User: The target is NADP-reducing hydrogenase subunit HndB from a Prolixibacteraceae bacterium: MQVKVAMATCGIASGAKNVMDFFVRELPKRGIGAVVTQTGCMGYCFAEPTVEITIPGKDPIVFGYVDPAKADEIIERYIKQGELVDGIIPQNYNTITNTD

The starting antibody Fv, numbered sequentially along its heavy (HC) and light (LC) chains, is: VH: EVQLQESGPGLVKPSETLSLTCTVSGDSISNHNWNWIRQPPGRALEWMGYISPGGNTAYSLSLRSRITISRDTSKNQYSLRLSSVTAADTAMYYCALFELSRLAMAYWGQGTTVTVSS VL: DIVLTQSPSSLSASVGDRVTITCRASESSSLFGHYLLHWFQQKPGKAPKLLIYLADELESGVPSRFSGSGSGTDFTLTISSLQPEDFATYYCQQLHRSTATFGQGTKLEIK

Folding the sequences together gives this model.
Amino acid sequence: MQVKVAMATCGIASGAKNVMDFFVRELPKRGIGAVVTQTGCMGYCFAEPTVEITIPGKDPIVFGYVDPAKADEIIERYIKQGELVDGIIPQNYNTITNTD
Amino acid sequence: EVQLQESGPGLVKPSETLSLTCTVSGDSISNHNWNWIRQPPGRALEWMGYISPGGNTAYSLSLRSRITISRDTSKNQYSLRLSSVTAADTAMYYCALFELSRLAMAYWGQGTTVTVSS
Amino acid sequence: DIVLTQSPSSLSASVGDRVTITCRASESSSLFGHYLLHWFQQKPGKAPKLLIYLADELESGVPSRFSGSGSGTDFTLTISSLQPEDFATYYCQQLHRSTATFGQGTKLEIK
């Protein structure tokens, strides 16, 4: 499983760093094997902090406006239970586009 | 439905500070990325800057030395200040919501005209 | 700085015509195979209206005669059969890092 945290390059990155640190700390504690990486902000700054979650065998899902409280919700509801939570960046558009 | 409404003085004197407010209804100001865009008469749209849900700002390079965007969550408003204005700052000013599921500015206010004149 | 160049800057066309408007960006900007390039329609005295987002996605309520295409730095807005209500100015917009940039606009007039 991959967790990619986008870091803002245009100001204070403390929000994105706190989110990355949350995933790095909490995923092992909850028994979840994942590779946590950071990426640059290439057009994502408008929706920062953004987090891409790739569960093996599934399409990636990107969440925007992620803070530690939202990251906890993503772990407990999406990662553990498969429930979609609010704040998804354009998964529905990828599905529509791919069927064209 | 989210609605945005610009307000502020329609006339500003040269060298003074232009100050506008966008009042938001139908959602919390803390949930979205909020933008200011302007359009001089007969000219193209110009993006000015945004304020994020976390309170971070970004500004266009041409305006960065003169612009401040801020918000007041208790009033569900965000604001634009542009210092040291000249006639070149005469324009229609829009507020707009960057909508996360489109990664685009999907909701706009009606706009307010600001004239910079003695 | 990002620059978006639209072509043509203006054109005249008749109802029923197929119209194409191009937008060239000085740099590419993409997310998950989608380009961060949007199209807006603006009528006089009105705020811009989102038509096409992520290069080729049609906004809800926009007629299917509008379509977007392109990749990398070159993008096209197409109106397959021009209607009277389509006479307006059209803008492309790109998001790149922490900035947004509009093209100079294309004014579409009735012939």

All structures and binding effects here are computed, not measured.

Is G to N at LC position 33, with E to N at LC position 57, harmful or helpful?

Advisor: Neither; the prediction is roughly neutral, so the start remains the working design. Neither original residue has a steady contact. LC N33 hydrogen-bonds to target N92, and LC N57, H34 and L54 meet target Y93, without evident benefit.

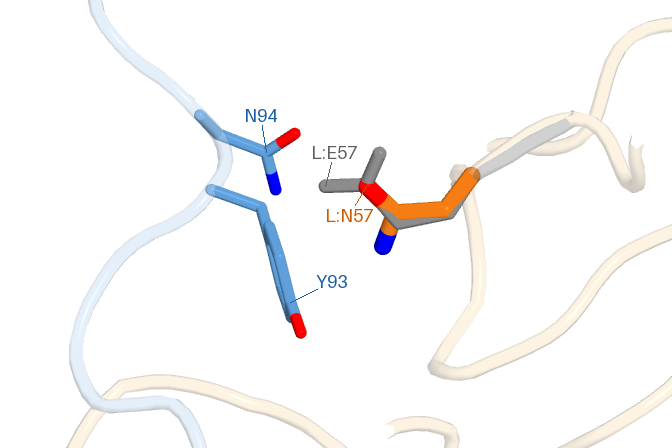
E to N at LC position 57 near target Y93 and N94, old binder overlaid on the new pose (old side chain gray, new orange, target blue). Here and below, any dashes link polar atoms that lie close in one sampled model; the text counts only contacts that most of the models share.

User: Is L to R at HC position 100 favourable?

Advisor: No, it is predicted to be strongly unfavourable. The leucine nestles against target A47, G64, Y65, G87 and I89, whereas the arginine variant cannot be placed reliably. This largely nonpolar patch probably suits a long, charged side chain poorly.

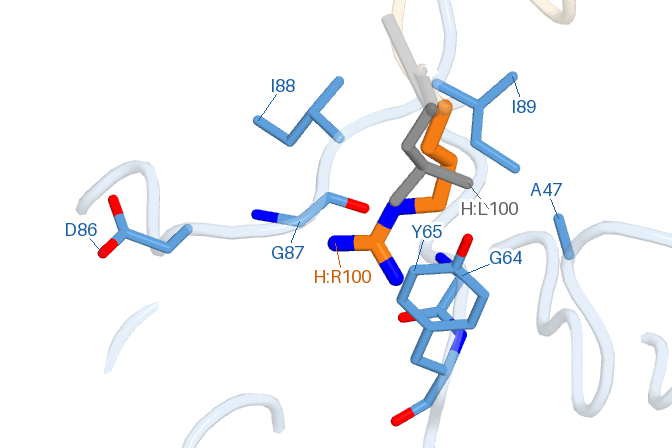
L to R at HC position 100, overlaid on the earlier pose, near target A47, Y65 and I89.

User: Does Y to W at LC position 53 improve binding, or is it a liability?

Advisor: Neither; predicted binding is similar, and tyrosine stays. This framework residue has no steady contact, while the larger tryptophan reaches target P90. LC H34 also hydrogen-bonds to the target N92 backbone, but the additions bring no clear gain.

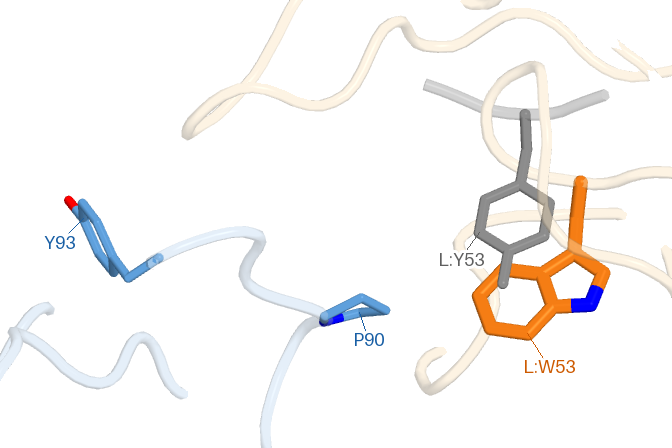
Y to W at LC position 53 near target P90 and Y93.

User: Does E to T at HC position 99 make the binder stick better?

Advisor: Yes, predicted binding improves, and this becomes the working design. Neither residue steadily touches the target, and neighbouring HC L100 loses target I89, so contacts don't explain the gain. Removing a charge or adding a branched side chain might help CDR-H3 settle.

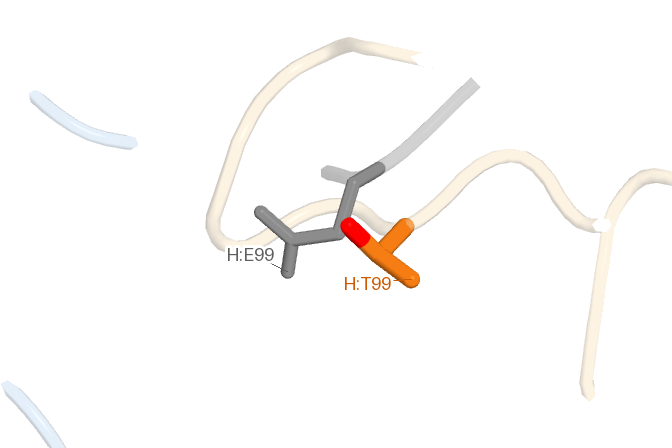
E to T at HC position 99, with no target residue close enough to draw.

User: Is L to F at LC position 31 expected to increase affinity?

Advisor: No, little change is expected, so the edit is dropped. Leucine touches target Y44; the broader ring adds target M42 and I89, and HC L100 regains I89. There seems to be room for bulk here, but no reward.

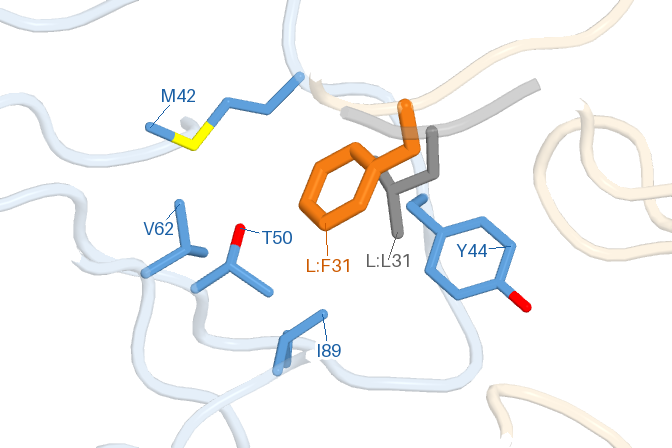
L to F at LC position 31 near target M42, Y44 and I89.

User: With H to Q at LC position 34, is binding predicted to drop?

Advisor: No, it is predicted to stay level, and histidine remains. Histidine lies against target P90 and Q91 and hydrogen-bonds to the Q91 backbone. Glutamine loses that bond but touches target Q91 and N92, apparently an even trade.

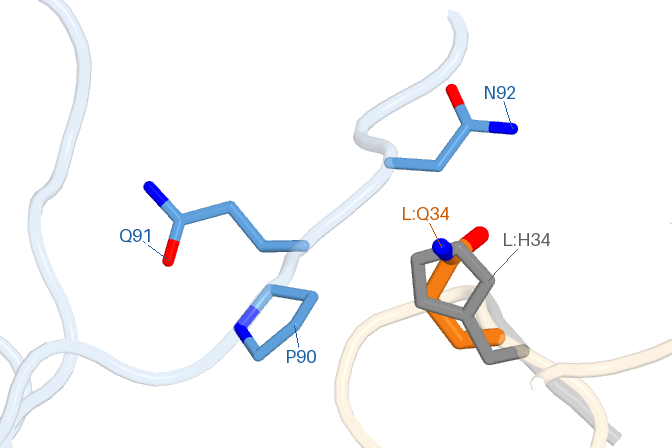
H to Q at LC position 34 near target P90, Q91 and N92.

User: Is N to V at HC position 33, with T to L at LC position 99, harmful or helpful?

Advisor: Harmful, by prediction, so neither is kept. Valine retains the backbone hydrogen bond to target Y65 and touches target F46, but cannot reproduce asparagine's bond to the F46 backbone. LC position 99 loses its glancing contact with F46, and HC W47 loses F46 too, though HC L100 regains target I89. The missing bond is a plausible cause, but the edits aren't separated.

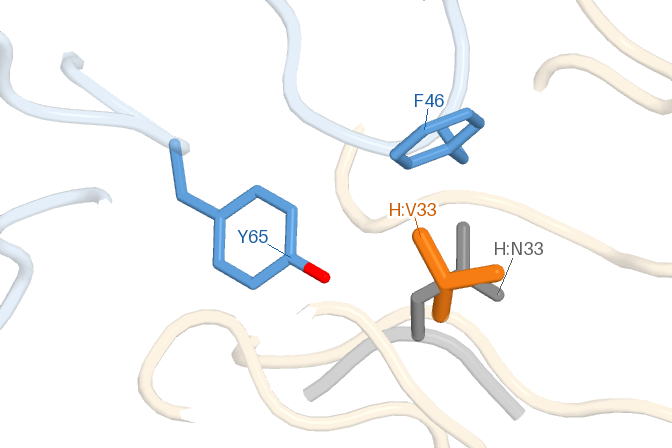
N to V at HC position 33 near target F46 and Y65.

User: Is L to Q at HC position 100, with L to I at LC position 36, favourable?

Advisor: No, predicted binding is far worse. HC L100 contacts target A47, G64, Y65 and G87, and LC L36 contacts target Y44; the variant has no dependable placement. Given the arginine result, polar glutamine is the likelier culprit, although isoleucine may contribute.

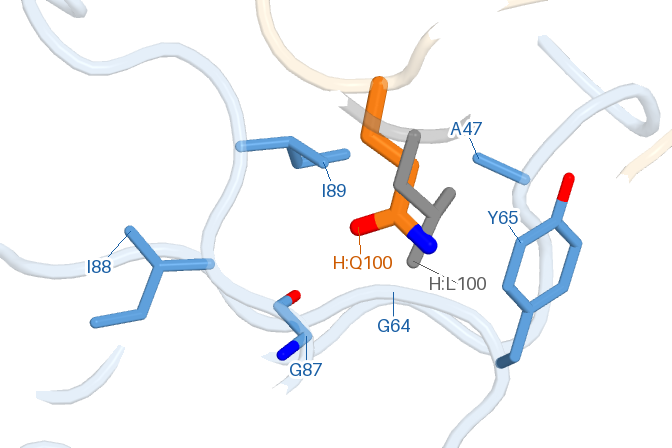
L to Q at HC position 100 near target A47, G64, Y65 and G87.

User: Does L to T at LC position 31, with G to N at LC position 33, improve binding, or is it a liability?

Advisor: It improves predicted binding, and both edits join the working design. The smaller threonine keeps target Y44, while asparagine hydrogen-bonds to target Q91, where glycine only grazes N92. The pose shifts: HC L100 trades target G64 for I89, LC H34 gains target Y93 and LC L36 gains target G43, while HC L103 loses target P90 and LC F32 loses target V62. Neither edit can take sole credit, and the same asparagine appears in the earlier neutral pair.

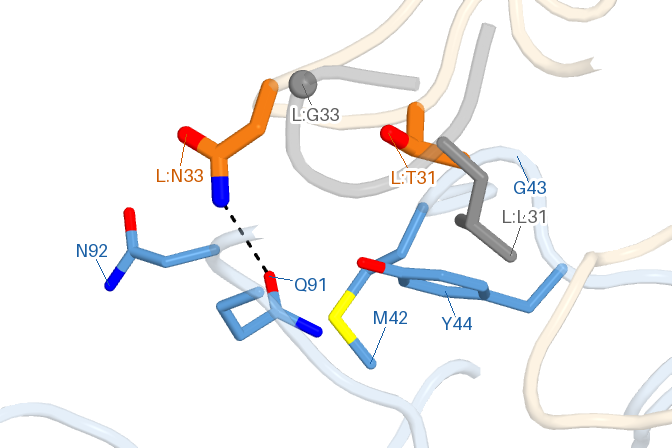
L to T at LC position 31 and G to N at LC position 33 near target Y44, Q91 and N92.

User: Does E to S at LC position 59 make the binder stick better?

Advisor: No, modelled binding worsens, so glutamate stays. It only brushes target N98, and serine has no steady contact. So small a difference hardly explains the loss; the charge may matter at longer range.

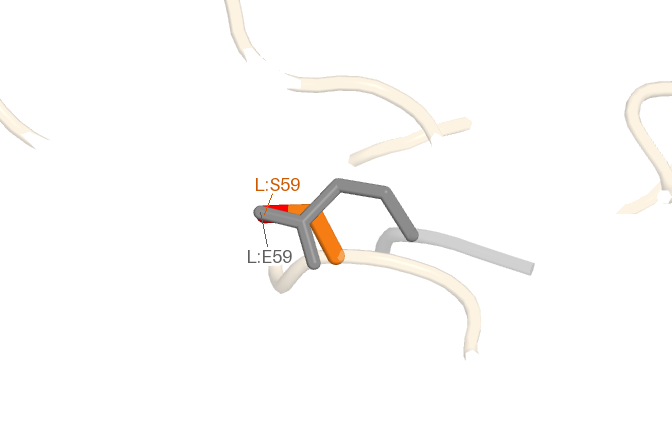
E to S at LC position 59, with no target residue close enough to draw.

User: On this working design, is L to R at HC position 100 expected to increase affinity?

Advisor: No, a large decrease is expected. Leucine now rests on target A47, Y65, G87 and I89, and arginine again leaves the complex without a reliable pose. The patch seems no more tolerant of charge after the intervening edits.

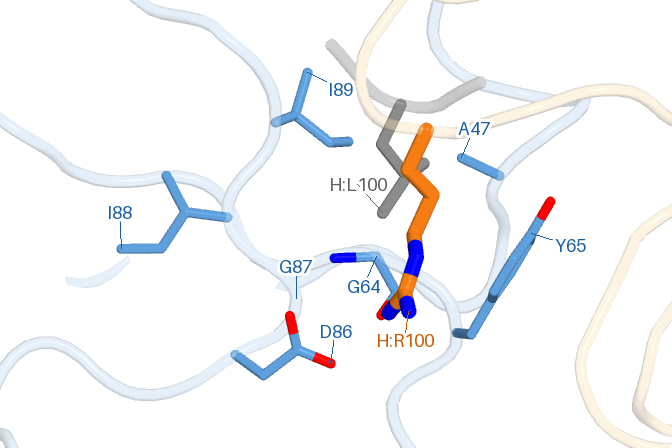
L to R at HC position 100 near target A47, Y65, G87 and I89.

User: With T to M at LC position 31, is binding predicted to drop?

Advisor: Yes, it is predicted to drop, and threonine stays. Both touch target Y44, but the pose shifts. LC N33 exchanges its hydrogen bond to target Q91 for contact with N92, LC L36 loses target G43 and LC Y53 loses target Y93, while contacts with target G64 and V62 return. This partly reverses the earlier shift, suggesting that compact threonine helps position LC N33.

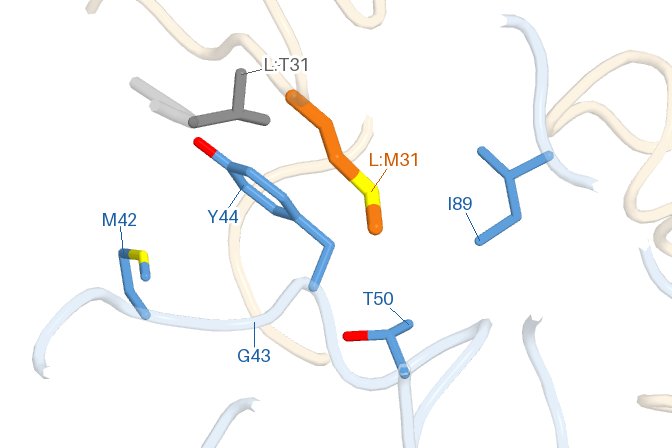
T to M at LC position 31 near target M42, G43 and Y44.

User: Is N to L at HC position 56 harmful or helpful?

Advisor: Helpful, according to the prediction, and it enters the working design. The CDR-H2 asparagine skims target A13 and S14, whereas the nonpolar leucine makes no steady contact. LC H34 gains target Q91, but local contacts don't account for the improvement.

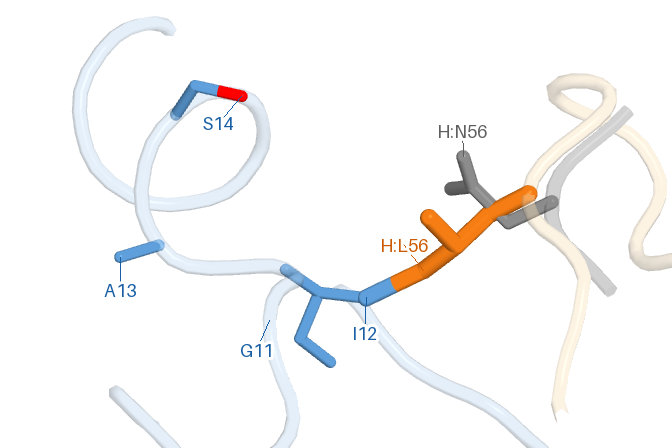
N to L at HC position 56 near target G11, I12, A13 and S14.

User: Is Y to D at HC position 50, with Y to W at LC position 53, favourable?

Advisor: No, the prediction is strongly unfavourable. HC Y50 lies against target F46 and LC Y53 against target Y93; the variant yields no trustworthy pose. Replacing a ring with a charge beside F46 is the likelier cause, since the tryptophan alone is neutral in the starting design, although its surroundings now differ.

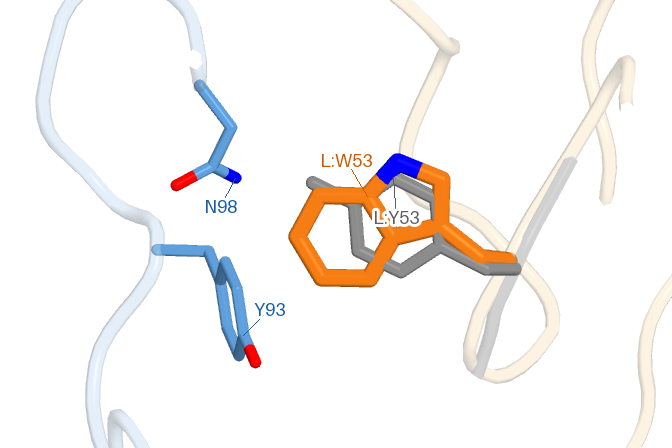
Y to W at LC position 53, overlaid on the earlier pose, near target Y93 and N98.

User: Does Y to I at HC position 50 improve binding, or is it a liability?

Advisor: It's a large predicted liability. Isoleucine still touches target F46, but the pose shifts and HC W47 loses F46. Backbone hydrogen bonds from HC N33 to target Y65 and HC S101 to target Y93 disappear, and new bonds to target Y65 and M42 apparently don't compensate. Hydrophobicity alone seems insufficient; tyrosine's flat ring probably matters.

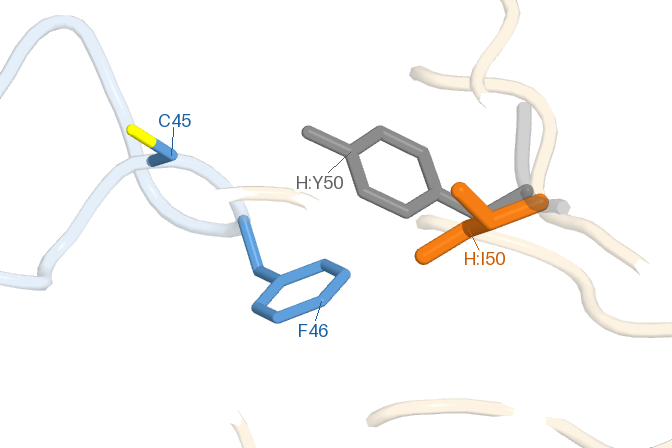
Y to I at HC position 50 near target C45 and F46.

User: Does F to M at HC position 98 make the binder stick better?

Advisor: No, predicted binding is much worse. Phenylalanine presses against target F46, while the methionine variant's position is uncertain. A flexible chain probably cannot replace the rigid ring against that aromatic partner.

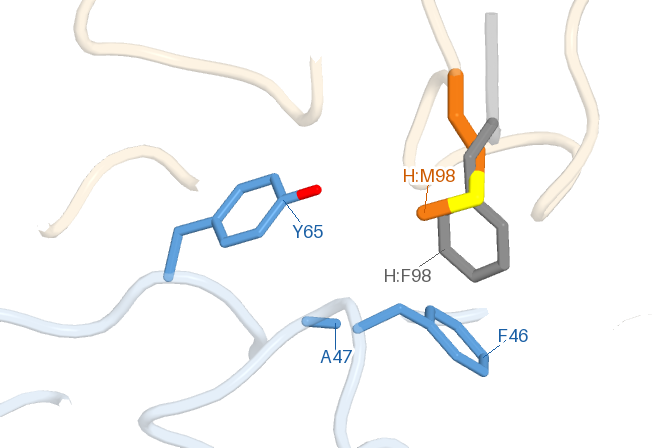
F to M at HC position 98 near target F46, A47 and Y65.

User: Which design is best overall?

Advisor: The working design with E to T at HC position 99, N to L at HC position 56, L to T at LC position 31 and G to N at LC position 33. It is predicted to bind far better than the start, with a confidently modelled interface.

Its sequence is: VH: EVQLQESGPGLVKPSETLSLTCTVSGDSISNHNWNWIRQPPGRALEWMGYISPGGLTAYSLSLRSRITISRDTSKNQYSLRLSSVTAADTAMYYCALFTLSRLAMAYWGQGTTVTVSS VL: DIVLTQSPSSLSASVGDRVTITCRASESSSTFNHYLLHWFQQKPGKAPKLLIYLADELESGVPSRFSGSGSGTDFTLTISSLQPEDFATYYCQQLHRSTATFGQGTKLEIK

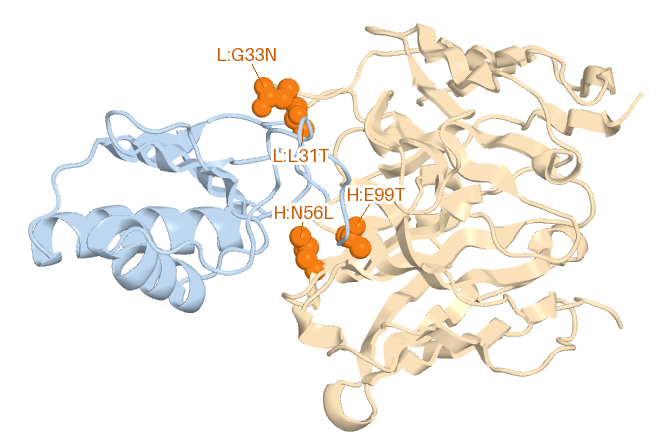
The final complex, target pale blue and binder pale orange, with side chains differing from the start as orange spheres.

User: What does this target want from a binder?

Advisor: The predictions favour a hydrophobic enclosure for target F46, with aromatic rings at HC positions 50 and 98 alongside HC W47, HC M105 and LC L95. They favour nonpolar HC L100 against target A47, Y65, G87 and I89, and probably HC N33 for bonding to the target F46 backbone. Compact LC T31 beside target Y44 works with LC N33 bonding to target Q91. HC T99, HC L56 and LC E59 are preferred for reasons the contacts leave unclear.

They argue against arginine, and probably other polar residues, at HC position 100, losing the rings beside target F46, and methionine at LC position 31. Extra contacts from larger rings at LC positions 31 and 53 bring no predicted gain.